The target is the small ribosomal subunit protein uS15c, a component of the chloroplast ribosome in the moss Physcomitrium patens.

Target sequence: MSKKLFIGSSLLSKEQTGSVEFQISHLTNRVLKLTDHLKFHDKDYSSQRGLLKILGKRKRLLSYLSKTNLTSYETLINKLNIRKLKNR

Starting minibinder, 71 residues: HREVERLAGEIEAVIEGGPLGFEPFYLLLERMAREAESEEEREAYERLIHAFWRRVLRYVEENELAGYLNQ

Here is the predicted structure of the unmutated complex.
């Protein structure tokens, strides 16, 4: 029933544009913007919760990438200047 | 006040990736403050919420801005 094939370059589903590396980069930019905002607006509880959600999501994606493609993980954290995950 | 001390000890575990995530832990602390039986207990949880936020921001600075300053 739903075996409809997406045409190659016109495959625009979220899964294709939401690669782990792309999502980590996007979330990192949001972390930096929200953190800077919250330095002067620490009572913006909506943004505080948003930051907490983003940190959690990015941490899970980084952990996943470090286990599935270490080379990509090392390249990405160096490019984004993120400290390595603690190995415990 | 034993619960306050126990939760204070869990802040680092949350930061380092313990079973509770960032937002669920915040919501737990907020609920404890809201349901506190005395004003003194409520204030203790509110101080804990504030300490958690400062720790989260320091975590971000240590993990994001260190590379930024490497420009």
């Amino acid at each position: 029933m739903s075996k409809k094939l997406f045409i190659g370059s016109s495959l625009l589903s979220k899964e294709q544009t939401g690669s782990v590396e792309f999502q980590i980069s996007h979330l990192t930019n949001r972390v930096l913007k929200l953190t800077d905002h919250l330095k002067f607006h620490d009572k913006d509880y909506s943004s505080q919760r948003g930051l907490l959600k983003i940190l959690g999501k990015r941490k899970r994606l980084l952990s996943y990438l470090s286990k599935t493609n270490l080379t990509s993980y090392e390249t990405l954290i160096n490019k984004l200047n993120i400290r390595k995950l603690k190995n415990r | 006040h034993r619960e306050v001390e126990r939760l204070a000890g869990e802040i680092e575990a949350v930061i380092e990736g313990g079973p509770l995530g960032f937002e669920p832990f915040y919501l737990l602390l907020e609920r404890m403050a809201r349901e506190a039986e005395s004003e003194e207990e409520r204030e203790a949880y509110e101080r804990l919420i504030h300490a958690f936020w400062r720790r989260v921001l320091r975590y971000v600075e240590e993990n994001e801005l260190a590379g930024y300053l490497n420009q």

The site was a mostly helical surface, with the target's Leu52 and Leu55 set among basic residues such as Lys39, Arg49 and Arg58. The starting binder met it with Phe22, Glu23 and Tyr26 from helix 2, and Phe52, Trp53, Val56, Val60, Glu61, Asn63 and Glu64 from helix 3. Every structure and effect described here was computed, not measured.

## Candidate 1

The modeled complex suggested that E23D with E61D left binding about where it started. Both edits shortened an acidic side chain. Binder Asp23 kept the salt bridge to target Arg49, while Asp61 lost the one to target Lys39, apparently at little cost. The starting design stayed.

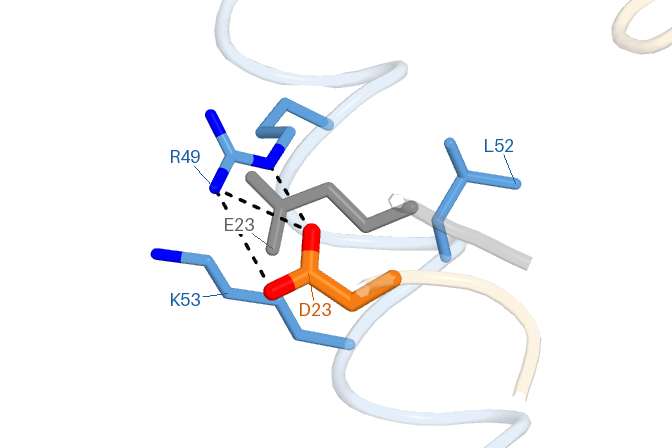
E23D beside target Arg49, Leu52 and Lys53, with the old side chain gray, the new one orange and target residues blue. In every panel, a dashed line is a polar contact in that particular model; the text goes by what most predictions agree on, which may be fewer bonds.

## Candidate 2

F22R with E23D was predicted to impair binding, and the pair was dropped. No reliable complex emerged, but binder Phe22 had rested on target Leu52 and Leu55. Since E23D had been tolerated before, the likelier culprit was a charge placed against those leucines.

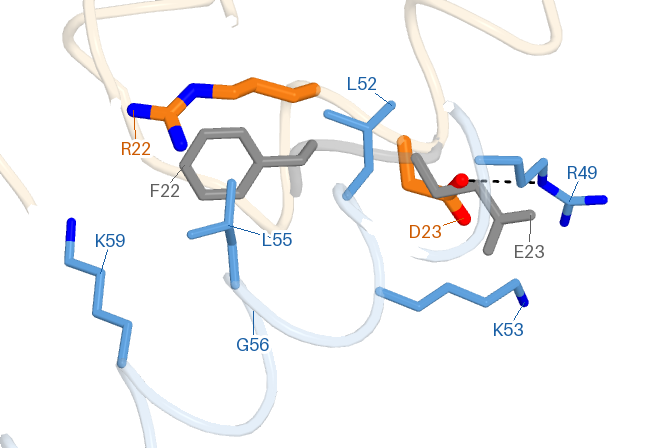
F22R and E23D near target Arg49, Leu52, Lys53 and Leu55.

## Candidate 3

With F52Q, V56Y and E64W, predicted engagement fell sharply below the start, and the binder could not be placed with confidence. Its Phe52 and Val56 had both touched target Leu52, and its Glu64 had paired with target Arg58. Lost hydrophobic contact, added bulk or lost charge could each have contributed.

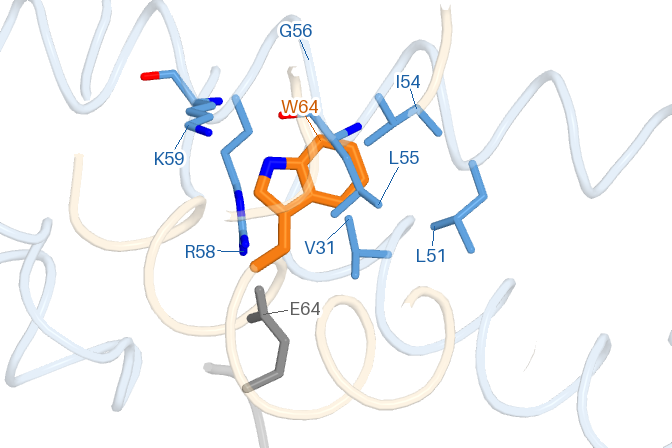
E64W laid onto the earlier pose, near target Val31, Leu55 and Arg58.

## Candidate 4

The G9E, V60I variant was predicted to bind much like the start, which was retained. Binder position 9, in helix 1, made no lasting contact either way. The larger Ile60 kept target Val31 and Leu55 and traded Thr35 for Leu51, seemingly an even exchange.

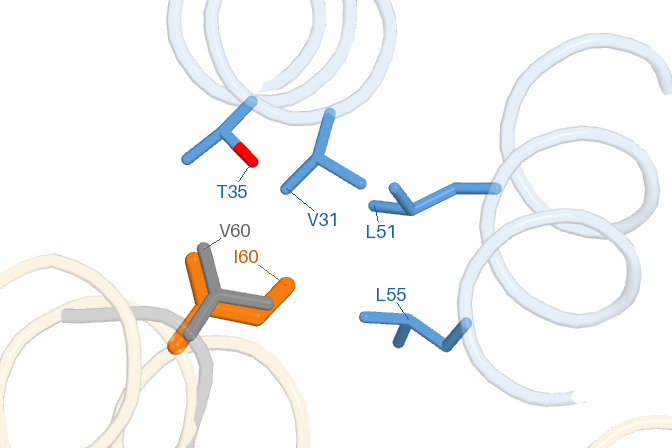
V60I among target Val31, Thr35, Leu51 and Leu55.

## Candidate 5

With Y26H, the complex was expected to be about as stable as before, and the edit was not kept. The smaller ring lost tyrosine's contact with target Arg49 but still covered Leu52, perhaps the more useful of the two.

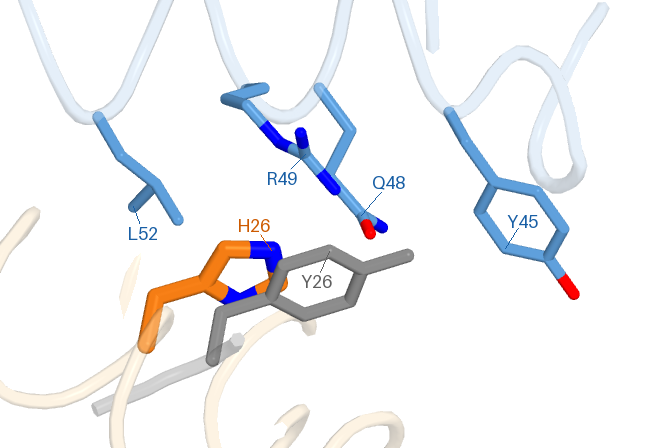
Y26H beside target Tyr45, Gln48, Arg49 and Leu52.

## Candidate 6

Y26D with W53F reduced modeled engagement relative to the start and left the binder's placement uncertain. Its Tyr26 had lain against target Arg49 and Leu52, while its Trp53 had touched target Leu38, Leu51 and Leu52 and hydrogen-bonded to Gln48. Shrinking both may have uncovered too much of that patch.

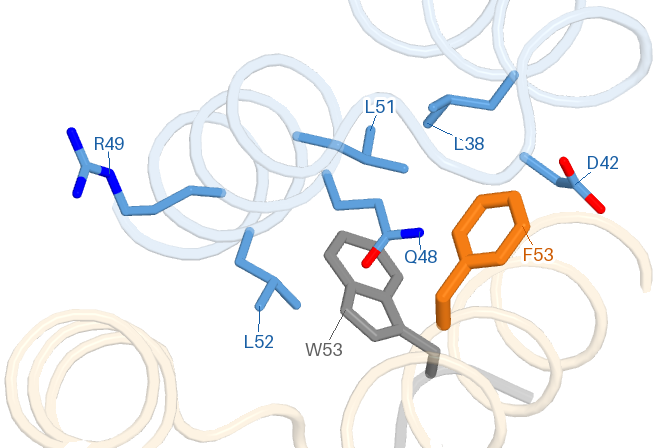
W53F near target Leu38, Gln48, Leu51 and Leu52.

## Candidate 7

F22E, E23D and Y26R together greatly loosened modeled binding, so the start remained the best design so far. There was no trustworthy arrangement to inspect. Two binder rings that had covered target Leu52 had given way to charged side chains, plausibly a poor match for leucine.

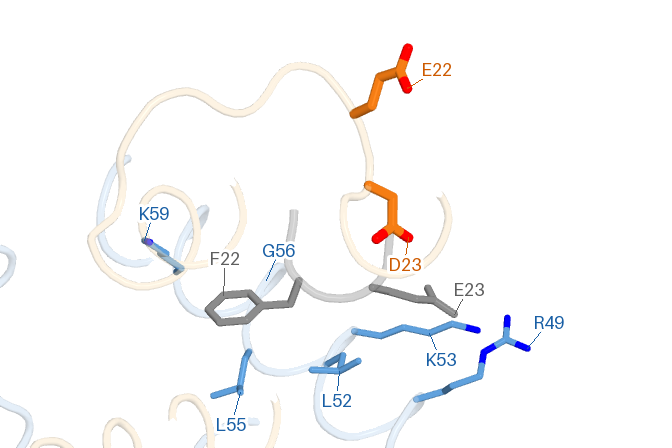
F22E and E23D laid onto the earlier pose, near target Arg49, Leu52, Lys53 and Leu55.

## Candidate 8

W53M was predicted to improve binding, and it was carried forward. Methionine kept contact with target Gln48 and Leu52 but gave up Leu38, Leu51 and the hydrogen bond. Its neighbors filled in: binder Tyr26 now hydrogen-bonded to target Gln48, and binder Leu57 reached target Leu38. A slimmer, flexible side chain may have let the helices settle more comfortably.

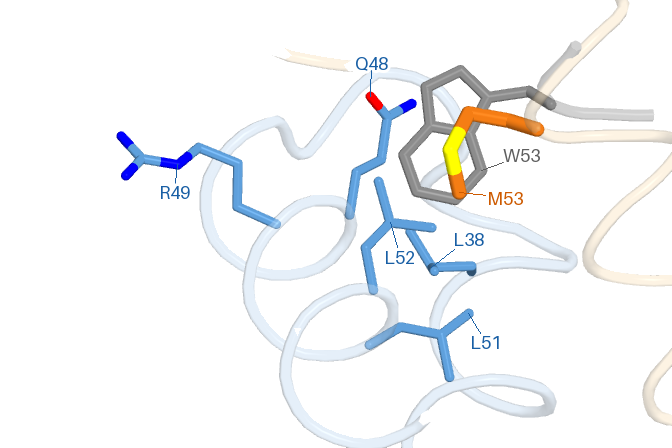
W53M among target Leu38, Gln48, Leu51 and Leu52.

## Candidate 9

With Y26E, Y68Q and N70W, predicted engagement waned against the W53M design. Binder Glu26 formed a salt bridge to target Arg49 but lost Gln48 and Leu52. The binder shifted, and its Glu23 lost Arg49, so one ion pair merely replaced another. Late in helix 3, Gln68 grazed target Asn81, while Trp70 found no steady partner.

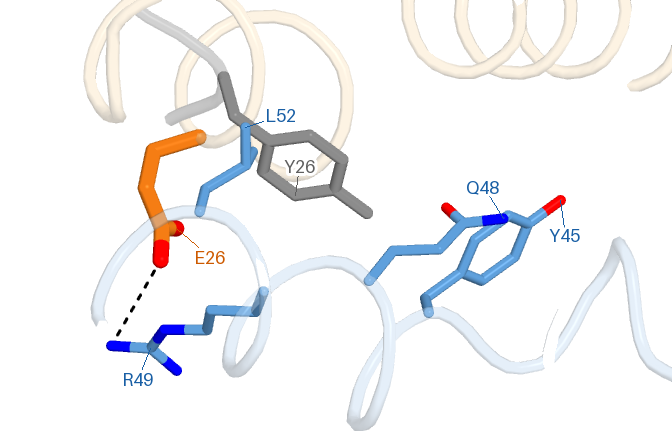
Y26E beside target Tyr45, Gln48, Arg49 and Leu52.

## Candidate 10

The F52D, E62N variant was predicted to bind far worse, with no dependable docking. Binder Glu62 had made no steady contact, whereas Phe52 had leaned on target Leu52. An aspartate beside that leucine was the natural suspect, though both new residues also tend to destabilize helices.

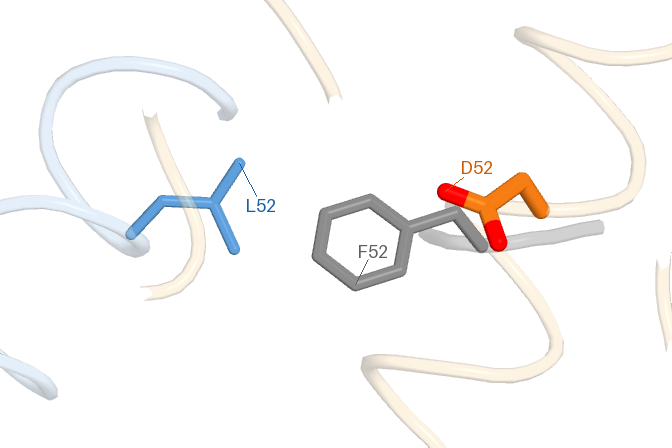
F52D beside target Leu52.

## Candidate 11

I15Y with N70W was expected to make the complex less stable, so the W53M design stood. Neither position, in helices 1 and 3 respectively, held the target before or after. Binder Asn63 and Leu65 even gained contacts with target Arg83 and Thr35, so the contacts did not explain the loss.

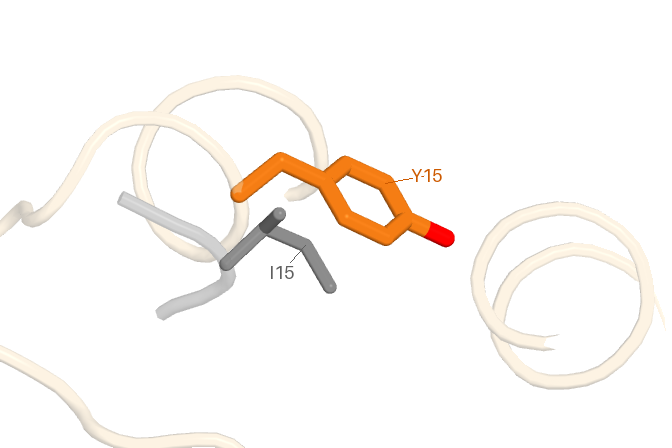
I15Y, with no target residue close enough to draw.

## Candidate 12

Y26R, E46Y and E64V together improved modeled engagement, giving a new best design so far. Binder Arg26 kept the hydrogen bond to target Gln48 and the contact with Leu52, but left Arg49, whose salt bridge passed from binder Glu23 to Glu30. In helix 3, Val64 lay against target Arg58 in place of an ion pair, and Tyr46 made no steady contact. No single edit could be credited.

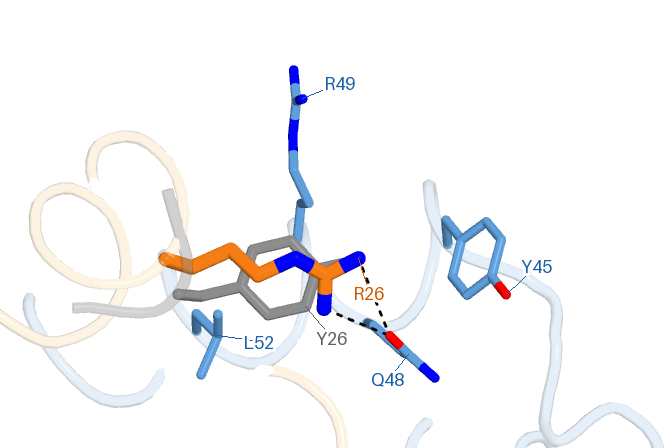
Y26R beside target Tyr45, Gln48, Arg49 and Leu52.

## Candidate 13

The modeled complex suggested that E30D greatly loosened binding, and it was discarded. In helix 2, Glu30 had paired with target Arg49; aspartate, one methylene shorter, held nothing. With the charge unchanged, reach was the likely problem.

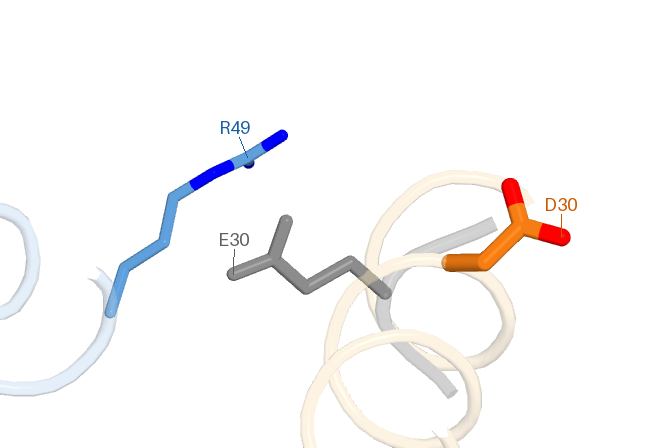
E30D beside target Arg49.

## Candidate 14

F52R, V56A and Y59N were predicted to impair binding severely and were not kept. Binder Phe52 and Val56 had contacted target Leu52, and binder Tyr59 had brushed target Leu55. Stripping hydrophobic surface from helix 3 was a plausible cause, but the new complex was too uncertain to check.

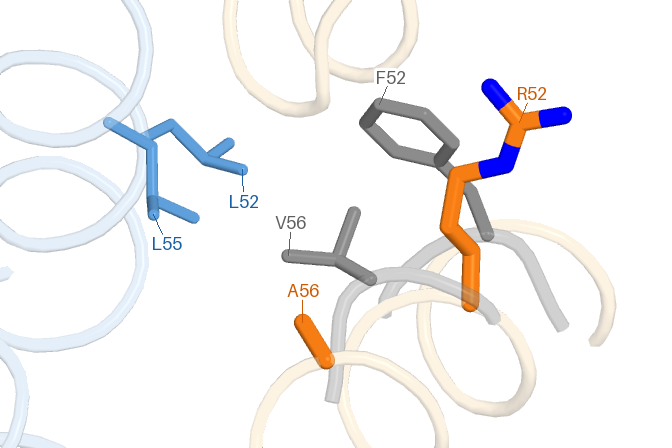
F52R and V56A laid onto the earlier pose, near target Leu52 and Leu55.

## Candidate 15

With N70Q, predicted engagement persisted essentially unchanged, and asparagine stayed. Near the binder's end, Asn70 had only skimmed target Arg88, so glutamine's lack of a steady contact presumably cost little.

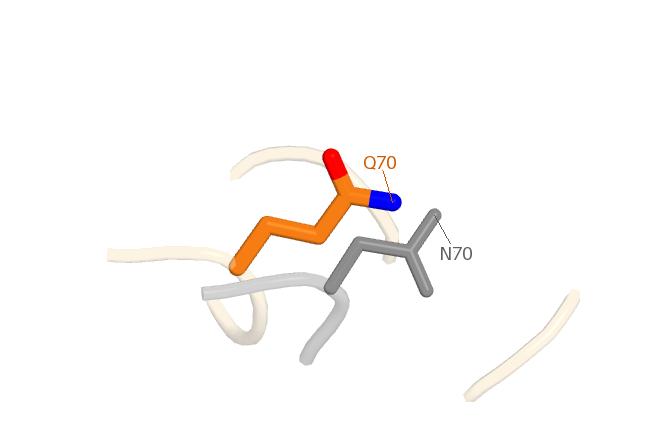
N70Q, with no target residue near enough to show.

## Candidate 16

The L65F variant was computed to bind far worse and was set aside. Leu65, in helix 3, had sat against target Leu32. Phenylalanine made no lasting contact and the binder adopted a different pose, suggesting that the ring did not fit where leucine had.

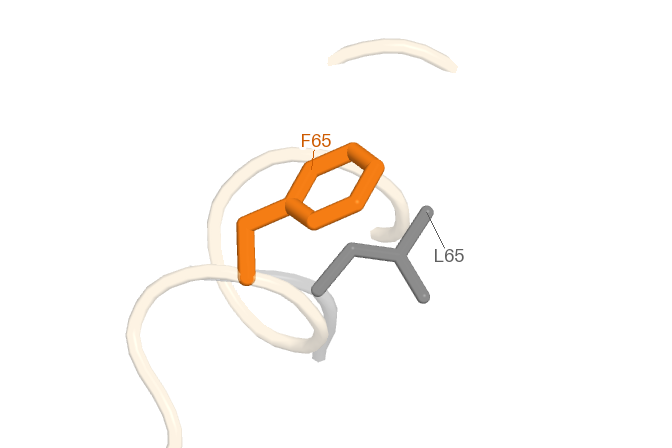
L65F, with the old binder laid onto the new pose and no target residue close enough to draw.

## Candidate 17

With E23A and R26Y, the complex was expected to be more stable, and both edits were kept. Binder Ala23 gave up a salt bridge to target Lys53 and just grazed Leu52. The restored Tyr26 held target Gln48 and Leu52 and regained Arg49. The binder shifted: its Phe52 left target Leu52, its Pro19 met target Leu55 and Lys59, and its Leu20 met target Gly56. This broader helix 2 contact may have outweighed the losses.

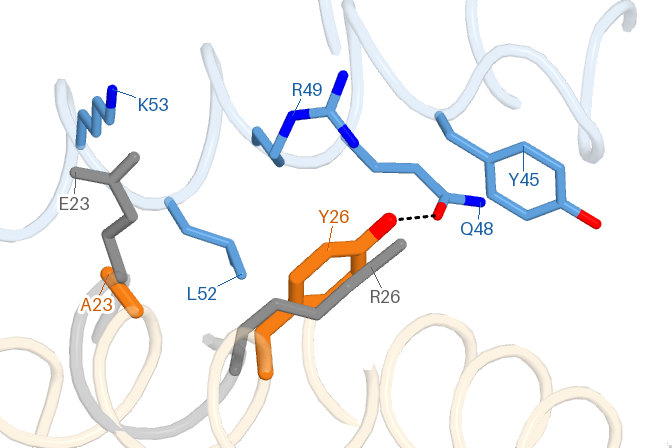
E23A and R26Y near target Gln48, Arg49, Leu52 and Lys53.

## Candidate 18

H50E with V56Y sharply reduced modeled engagement relative to the best design so far. In helix 3, His50 had hydrogen-bonded to target Tyr45 and the Asp42 backbone, whereas Glu50 only brushed target Lys43. Binder Tyr56 added contacts with target Leu51 and Leu55, including a backbone hydrogen bond, but binder Met53, Val60 and Glu62 lost target Leu52, Val31 and Arg83, respectively. The bulky ring may have displaced its neighbors, though losing histidine could have mattered as much.

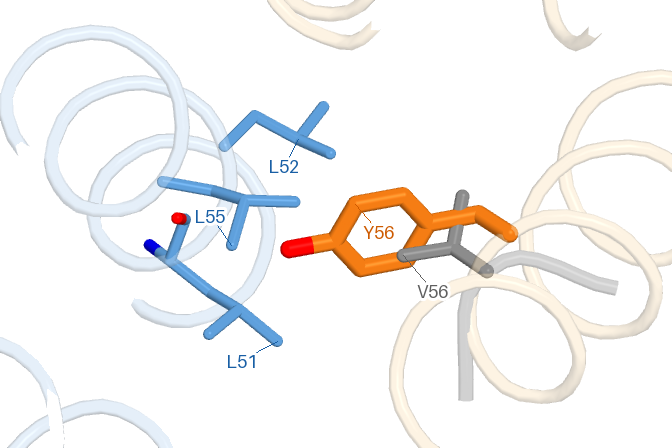
V56Y beside target Leu51, Leu52 and Leu55.

## The best design and what the target wants

Candidate 17 was the best overall, predicted to bind far better than the start. It carried E23A, E46Y, W53M and E64V.

Final sequence: HREVERLAGEIEAVIEGGPLGFAPFYLLLERMAREAESEEEREAYYRLIHAFMRRVLRYVEENVLAGYLNQ

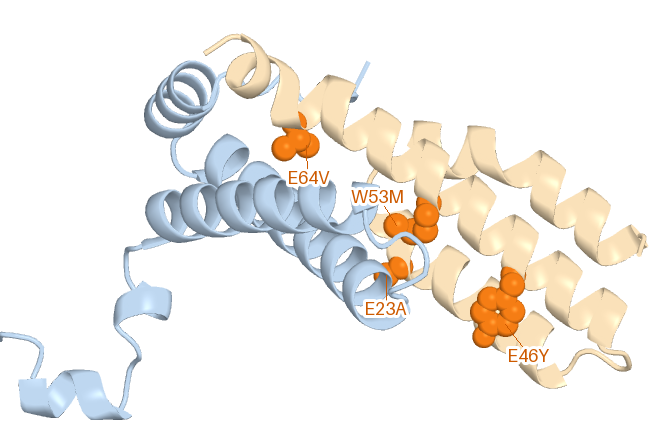
The final complex, with the target pale blue, the binder pale orange and side chains that differ from the start as orange spheres.

The predictions favored hydrophobic cover for target Leu52 and Leu55, supplied by binder Phe22, Tyr26, Met53, Val56 and Val60 and extended by Pro19 and Leu20. Methionine outperformed tryptophan at 53. Position 26 accommodated tyrosine, histidine or, in one combination, arginine, each reaching target Leu52. Binder Leu57, Leu65 and Tyr68 continued the cover toward target Leu38 and Leu32, while binder Tyr46 and Val64 rested on target Tyr45 and Arg58.

Around that core, the favored design hydrogen-bonded through Tyr26 and His50, and depended on a full-length glutamate at 30 for target Arg49. Salt bridges from binder positions 23, 61 and 64 looked dispensable, despite the target's many basic residues.

The clearest things to avoid were aspartate at binder position 30 and phenylalanine at 65, each tested alone. The predictions also disfavored charge at 22, acids at 26 or 50, polar or charged residues at 52, and tyrosine or alanine at 56, although those appeared only alongside other edits.